Designing a nanobody against a Rudanella RelE/StbE toxin

The target is a RelE/StbE family mRNA interferase from Rudanella, the toxin of a type II toxin-antitoxin system. The site is a helical surface that mixes hydrophobic, polar and charged side chains.

Target sequence: MQYTIAWTENARDEIRAILDYMLDHWEDGVTNRLADEIQKVADQLSAFPYLGIQHERYSSLRLIRVKPYYRLLYTVVEEKKEVLILNVLDTRQQ

Starting nanobody: QVQLQESGGGLVQAGGSLRLSCTTSGLTSSIKSISWFRQAPGEEREFVGAIILLIDRTDYADSVKGRFTISRDNAKNTFYLQMNSLKTEDTAVYYCAAARELKARRPSELDYWGQGTQVTVSS

The two are predicted to dock like this:
Amino acid sequence: MQYTIAWTENARDEIRAILDYMLDHWEDGVTNRLADEIQKVADQLSAFPYLGIQHERYSSLRLIRVKPYYRLLYTVVEEKKEVLILNVLDTRQQ
Amino acid sequence: QVQLQESGGGLVQAGGSLRLSCTTSGLTSSIKSISWFRQAPGEEREFVGAIILLIDRTDYADSVKGRFTISRDNAKNTFYLQMNSLKTEDTAVYYCAAARELKARRPSELDYWGQGTQVTVSS
């Protein structure tokens, strides 16, 4: 069973800001590798929606790592068979 | 199999508008961008604009910035190039192309190409 991956407007803005910055300031290879990692994680969640670790405070929320320094905060909307990405978090920012 | 087919080309007067379509099939998750290129007779293919699929970021060549807009309709697997304020120098065969890279501005960086559609802008 494949789940649909959806991005909130907020999460889309966050990933856009990250990729826009990298496209303007980094080598194409580094940016392409991050894009590959994002797609890889999205594909994993489509197949295994509960792969991420449950959030410490909010049990309906899950976190999954995107190399090298990011995590996706997401929830699973079972009635839609959908993984909804809520935020893209930079683990270097505490 | 990744396939791209352009349509919507034709003859238009300078100052006019035209919308090209790029119908796609078989796009895999490894495809990161869809681009438009154009080629006038005797010239190399020139970058026109692109859309990065993950974030819907569009980018344009300076010569078309402000006049051309790329958009998509996911339900129809179609990408559009809206061309406004057309000039005679926009006359060319227009191609859509797909790449496994985010920044694909040179023809050699594109992995799959459509067959092209002719746009002719008359004065």
């Amino acid at each position: 069973m494949q789940y649909t991956i959806a991005w909130t407007e907020n999460a889309r803005d966050e990933i856009r800001a990250i990729l826009d910055y990298m496209l303007d300031h980094w080598e194409d290879g580094v940016t392409n590798r991050l894009a590959d990692e994002i797609q890889k994680v999205a594909d994993q969640l489509s197949a295994f929606p509960y792969l991420g670790i449950q959030h410490e405070r909010y049990s309906s929320l899950r976190l999954i790592r995107v190399k090298p320094y990011y995590r996706l905060l997401y929830t699973v909307v079972e009635e839609k068979k959908e993984v909804l990405i809520l935020n893209v978090l930079d683990t270097r920012q505490q | 199999q990744v396939q791209l087919q352009e349509s919507g080309g034709g003859l238009v007067q300078a100052g006019g508008s035209l919308r090209l379509s790029c119908t796609t099939s078989g796009l895999t998750s490894s495809i990161k961008s869809i681009s438009w290129f154009r080629q006038a007779p005797g010239e190399e293919r020139e970058f026109v604009g692109a859309i990065i699929l993950l974030i819907d970021r569009t980018d344009y060549a300076d010569s078309v910035k402000g006049r051309f807009t790329i958009s998509r309709d996911n339900a129809k697997n179609t990408f559009y190039l809206q061309m406004n304020s057309l000039k005679t120098e926009d006359t060319a065969v227009y191609y859509c192309a797909a790449a496994r890279e985010l920044k694909a501005r040179r023809p050699s960086e594109l992995d799959y190409w459509g067959q092209g559609t002719q746009v002719t802008v008359s004065s």

All structures and outcomes here are computed, and every verdict on binding comes from a predicted interface rather than a measurement. Residues are numbered sequentially along each chain, not by an antibody scheme, and CDR1 to CDR3 are the nanobody's binding loops. Each candidate is made from the best design so far, the incumbent, and compared with it.

1. What does Ile55→Gln do? In the binder's CDR2, Ile55 rests against target Arg16 and Leu19 and makes a backbone hydrogen bond to Arg16. Result: predicted affinity falls, and the starting design stays. The candidate cannot be placed reliably on the target, perhaps because a polar amide is a poor partner for Leu19.

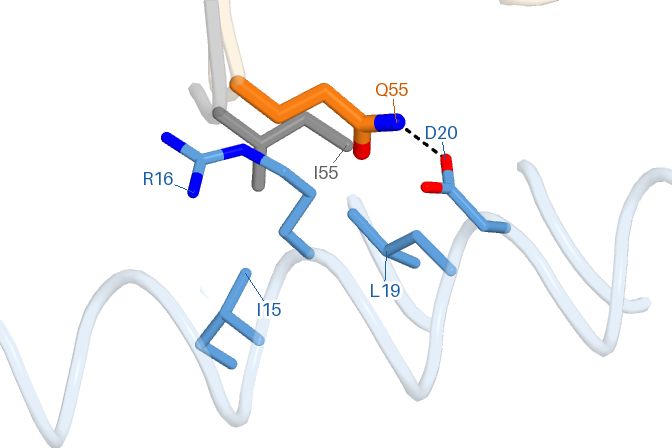
Ile55→Gln, with the old side chain in gray, the new one in orange, and target Ile15, Arg16, Leu19 and Asp20 in blue. Each close-up shows one of several predicted models, with close polar atoms joined by dashes; the text goes by what most predictions agree on, which may be fewer bonds.

2. How does Leu102→Thr fare in CDR3? The leucine contacts target Leu23, Thr31, Asn32 and Ala35, and its backbone hydrogen-bonds to Asn32. Result: the candidate scores below the incumbent. No dependable binding arrangement emerges; the shorter, more polar threonine probably cannot cover the same surface.

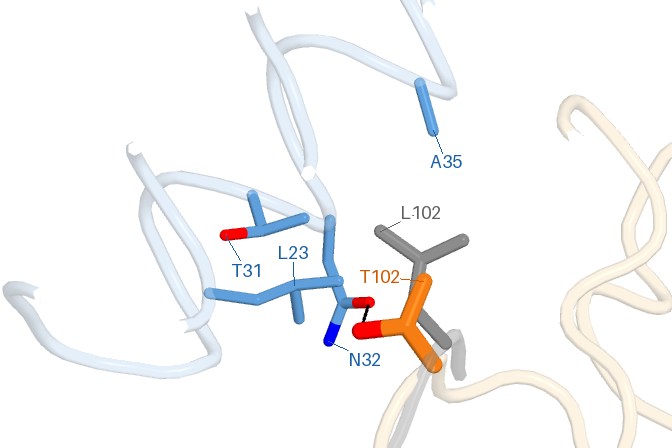
Leu102→Thr beside target Leu23, Thr31, Asn32 and Ala35.

3. What follows from Ser29→Arg/Leu54→Ile/Asp56→Tyr? Binder Ser29, in CDR1, touches target Gln39; in CDR2, Leu54 touches target Leu19 and Asp56 has no consistent partner. Result: the combination is predicted to be damaging and is dropped. Its position on the target is uncertain, and no single mutation can be blamed.

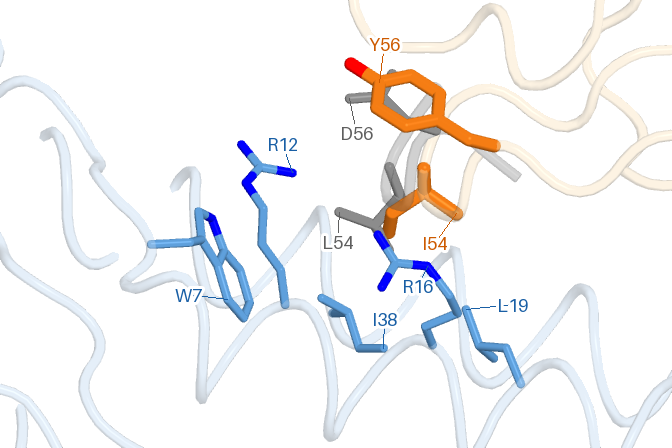
Leu54→Ile/Asp56→Tyr with target Trp7, Arg12, Arg16, Leu19 and Ile38.

4. What happens with Lys32→His? This CDR1 lysine lies against target Ala35 and forms a salt bridge with Asp36. Result: predicted affinity rises sharply, and the candidate becomes the incumbent. The histidine fits against both residues and hydrogen-bonds to Asp36, while binder Arg100 gains a backbone hydrogen bond to target Asn32. A compact ring may seat the loops against the helix better than a flexible lysine, even at the cost of a salt bridge.

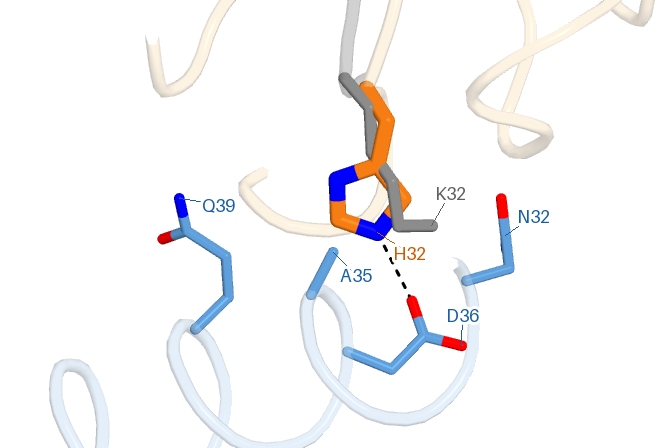
Lys32→His near target Asn32, Ala35, Asp36 and Gln39.

5. Where does Arg100→Lys lead? This CDR3 arginine meets the target through its backbone hydrogen bond to Asn32. Result: the mutation is predicted to be tolerated, scoring about level with the incumbent, which stays. Lysine keeps the bond, plausibly because a main-chain contact is little affected by exchanging two long, positive side chains.

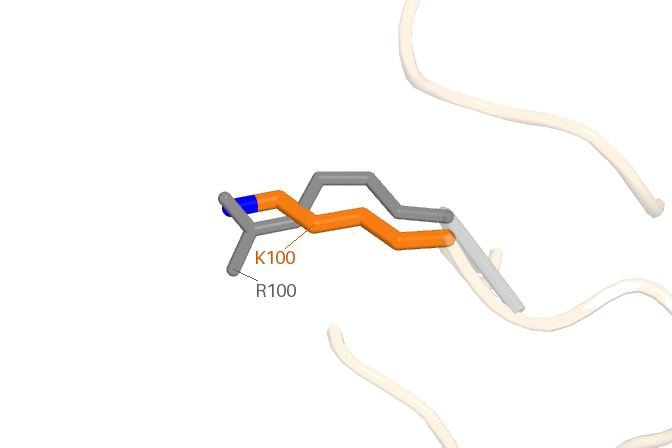
Arg100→Lys, with no target residue near enough to draw.

6. What about Leu54→Met/Arg100→Lys/Lys103→Arg? In the incumbent, Leu54 contacts target Leu19 and Ile38, Arg100 bonds to target Asn32, and CDR3's Lys103 touches target Leu23. Result: predicted affinity increases, and all three mutations are carried forward. Met54 additionally reaches target Ile15 and Ala35, Lys100 keeps the backbone bond, and Arg103 stays on Leu23 while adding packing and a salt bridge with target Asp28. Flexible methionine may fill the hydrophobic patch better, and arginine may reach the aspartate more easily, but their contributions are not separated.

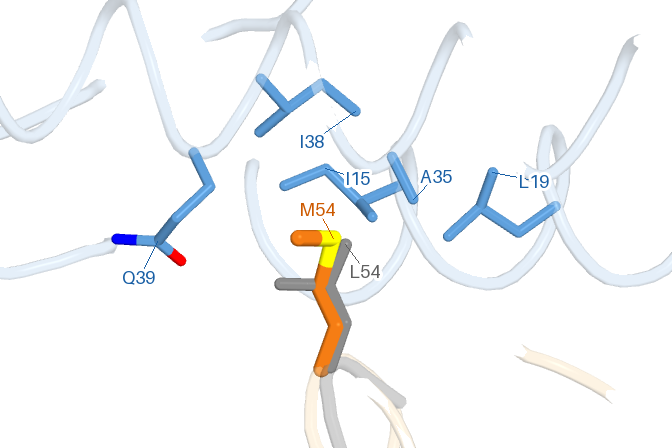
Leu54→Met among target Ile15, Leu19, Ala35, Ile38 and Gln39.

7. How does Ser29→Asn/Lys100→Ile/Leu102→Val compare? Binder Ser29 now touches target Gln39 and hydrogen-bonds to Asp43. Lys100 and Leu102 both make backbone bonds to target Asn32, and the leucine lies across Thr31, Asn32 and Ala35. Result: the candidate scores far below the incumbent. Asn29 and Ile100 only graze their partners, and Val102 keeps its bond but loses Ala35. Binder Glu101 gains a hydrogen bond to target Asn32, apparently too little to offset the combined losses.

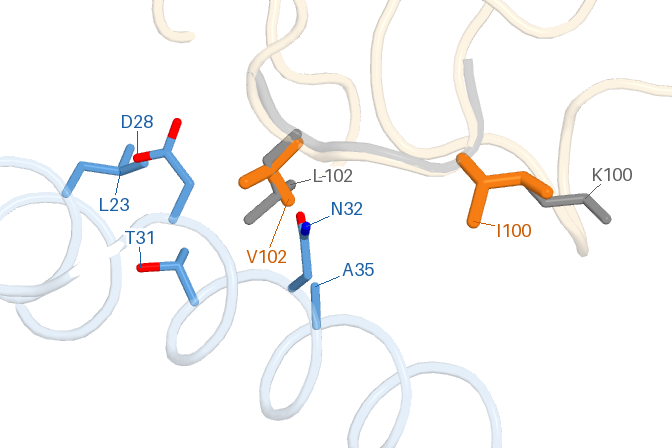
Lys100→Ile/Leu102→Val with target Leu23, Asp28, Thr31, Asn32 and Ala35.

8. What comes of Ile55→Thr/Leu102→Pro/Arg103→Trp? Ile55 now covers target Ile15, Arg16 and Leu19, Leu102 sits by target Asn32, and Arg103 pairs with target Asp28. Result: predicted affinity falls steeply, and the incumbent stands. No trustworthy complex is obtained. Reduced hydrophobic contact, proline's lack of a backbone NH and the missing positive charge could each contribute.

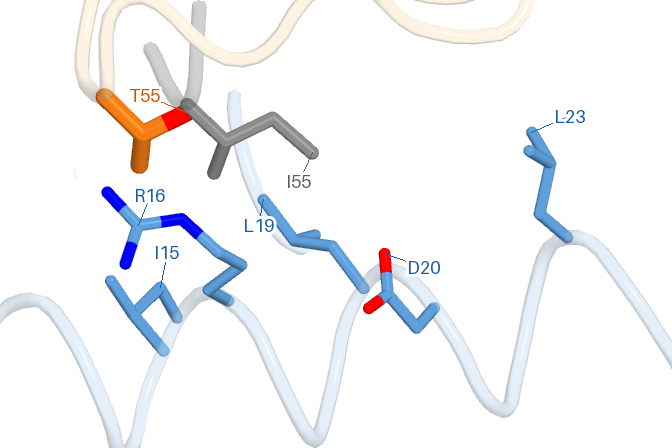
Ile55→Thr beside target Ile15, Arg16, Leu19, Asp20 and Leu23.

9. What is the effect of Ile52→Asn? This CDR2 isoleucine only brushes target Leu23 in the incumbent. Result: the mutation is predicted to be severely damaging, and the nanobody has no reliable placement. So light a contact does not explain the loss; Ile52 may instead support the loop that carries binder Met54 and Ile55.

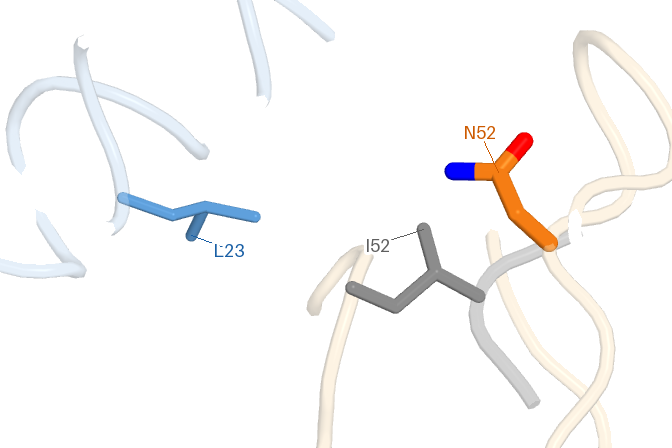
Ile52→Asn next to target Leu23.

10. What does Arg57→Met/Glu101→Leu/Leu102→Ile bring? CDR2's Arg57 forms salt bridges with target Asp20 and Asp24 and leans on Leu23. In CDR3, Glu101 grazes target Asn32, and Leu102 covers target Thr31, Asn32 and Ala35. Result: predicted affinity decreases greatly, and the candidate is discarded. Met57 trades its position's old contacts for target Arg16, Leu101 rests on Asn32, and Ile102 shifts to target Leu19 while keeping its backbone bond. Elsewhere in the binder, Ser29 loses its contacts, Met54 leaves target Ile15, and Glu109 nears the similarly negative target Asp28. This suggests that the whole nanobody shifts, though the responsible mutation is not isolated.

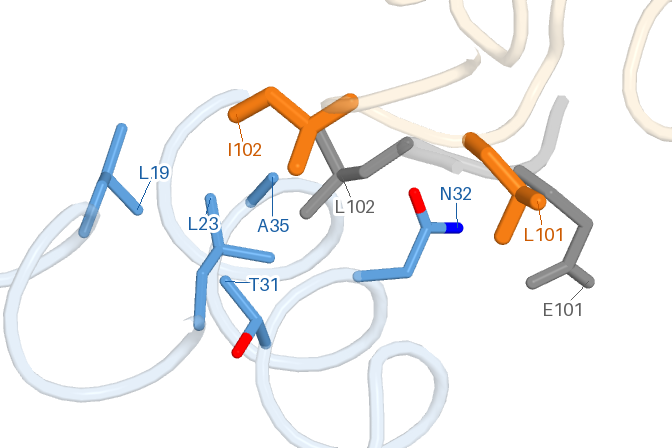
Glu101→Leu/Leu102→Ile with target Leu19, Leu23, Thr31, Asn32 and Ala35.

11. How does the design respond to Ile55→Asn/Arg57→Met/Glu101→Tyr? Ile55 lies on target Ile15, Arg16 and Leu19, Arg57 pairs with target Asp20 and Asp24, and Glu101 hardly reaches target Asn32. Result: this candidate scores far below the incumbent, with no convincing binding arrangement. Removing hydrophobic contact and charge pairing from CDR2 together is a plausible cause, while the tyrosine's role is unknown.

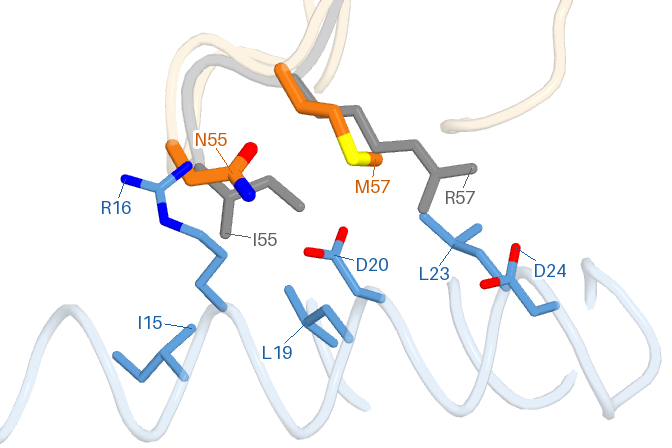
Ile55→Asn/Arg57→Met laid onto the incumbent's pose, with target Ile15, Arg16, Leu19, Asp20, Leu23 and Asp24.

12. What should we expect from Ile55→Asp? The isoleucine contacts the target's positive Arg16 as well as Ile15 and Leu19. Result: predicted affinity decreases sharply, and the mutation is not kept. The complex is too uncertain to assign contacts. Burying a charge beside hydrophobic residues probably costs more than any attraction to Arg16 returns.

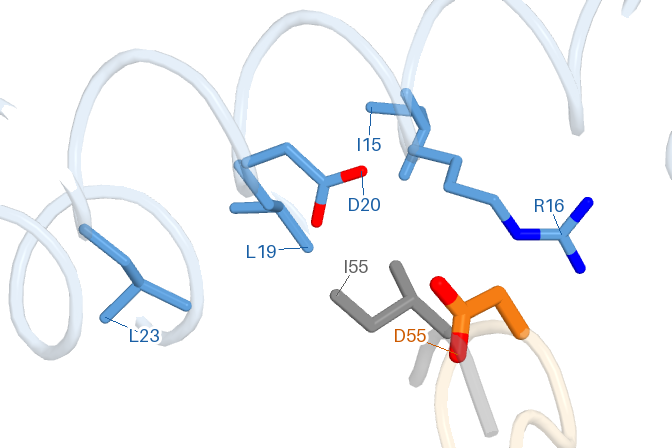
Ile55→Asp near target Ile15, Arg16, Leu19, Asp20 and Leu23.

13. Which way does Ser29→Asp move the design? The serine touches target Gln39 and hydrogen-bonds to Asp43. Result: predicted affinity falls, so serine stays. Asp29 still meets Gln39 but puts a negative charge near Asp43, and binder Arg103 loses its salt bridge with target Asp28. Repulsion in place of a hydrogen bond is the likely cause.

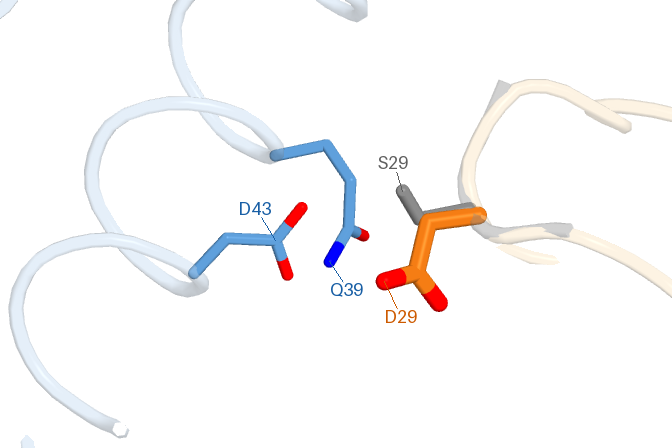
Ser29→Asp with target Gln39 and Asp43.

14. What does Arg103→Asn change? The arginine lies against target Leu23 and Asp28, forming a salt bridge with the latter. Result: the candidate scores below the incumbent. Asn103 merely skims Leu23, and it seems to lack both the length and the charge to engage Asp28.

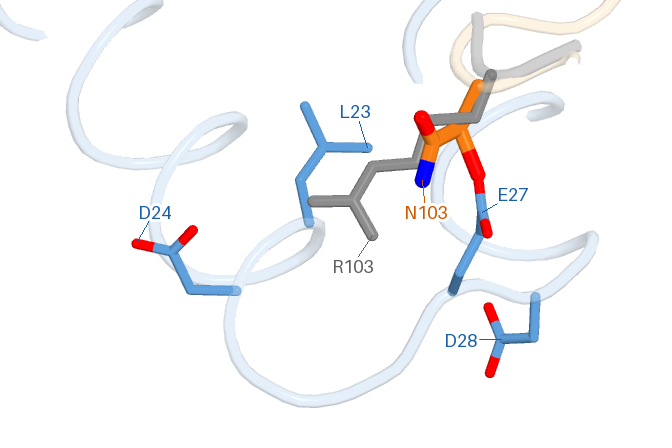
Arg103→Asn beside target Leu23, Asp24, Glu27 and Asp28.

15. How does Glu101→Leu fare alone? The glutamate makes only glancing contact with target Asn32. Result: the mutation is predicted to be advantageous and joins the incumbent. Leucine touches Asn32 just as lightly, so the contacts do not explain the gain, though removing a negative charge near an acidic surface may help. The loss in candidate 10 therefore probably involves its other mutations.

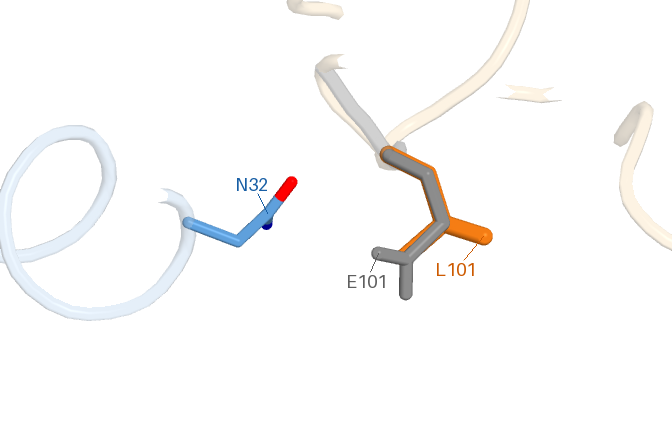
Glu101→Leu next to target Asn32.

16. What happens with Ile55→Arg? The isoleucine still covers target Ile15, Arg16 and Leu19, with its backbone bonded to Arg16. Result: predicted affinity falls steeply, and the incumbent remains. No reliable placement is found. Repulsion from Arg16 may contribute, but since glutamine and aspartate also score below isoleucine, lost hydrophobic fit is the likelier common cause.

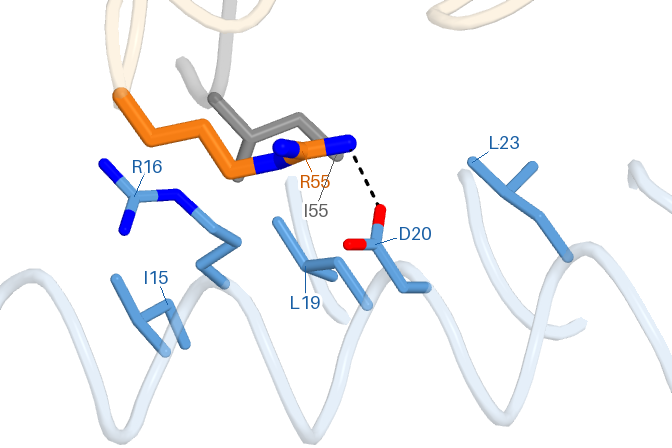
Ile55→Arg among target Ile15, Arg16, Leu19, Asp20 and Leu23.

The best design overall is candidate 15. It carries Lys32→His/Leu54→Met/Arg100→Lys/Glu101→Leu/Lys103→Arg, has a confidently modelled interface, and scores far above the start in predicted affinity.

Final nanobody: QVQLQESGGGLVQAGGSLRLSCTTSGLTSSIHSISWFRQAPGEEREFVGAIILMIDRTDYADSVKGRFTISRDNAKNTFYLQMNSLKTEDTAVYYCAAAKLLRARRPSELDYWGQGTQVTVSS

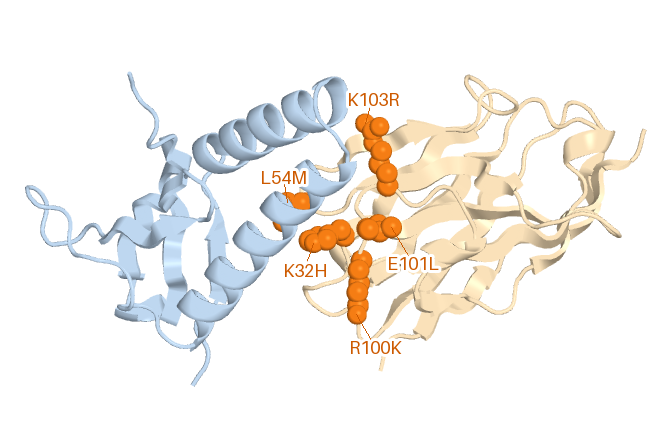
The whole final complex, with the target in pale blue, the binder in pale orange, and side chains that differ from the start as orange spheres.

What does this target want from a binder? The predictions favor a hydrophobic center: Met54 against target Ile15, Leu19, Ala35 and Ile38, Ile55 against target Ile15, Arg16 and Leu19, and Leu102 across target Thr31, Asn32 and Ala35. The binder's backbone at positions 100 and 102 hydrogen-bonds to target Asn32, with lysine or arginine serving about equally at 100.

Around that center, they favor positive or hydrogen-bonding partners for the target's aspartates: binder Arg57 for Asp20 and Asp24, Arg103 for Asp28, His32 for Asp36, and Ser29 for Asp43. His32 gives the largest isolated predicted gain, whereas the case for Met54 and Arg57 rests on contacts and combined mutations. Ile52 and Leu101 are also preferred, despite scarcely meeting the target. The predictions argue against polar or charged residues at binder position 55, asparagine at 52, a negative charge at 29, a short neutral side chain at 103, and giving up leucine at 102.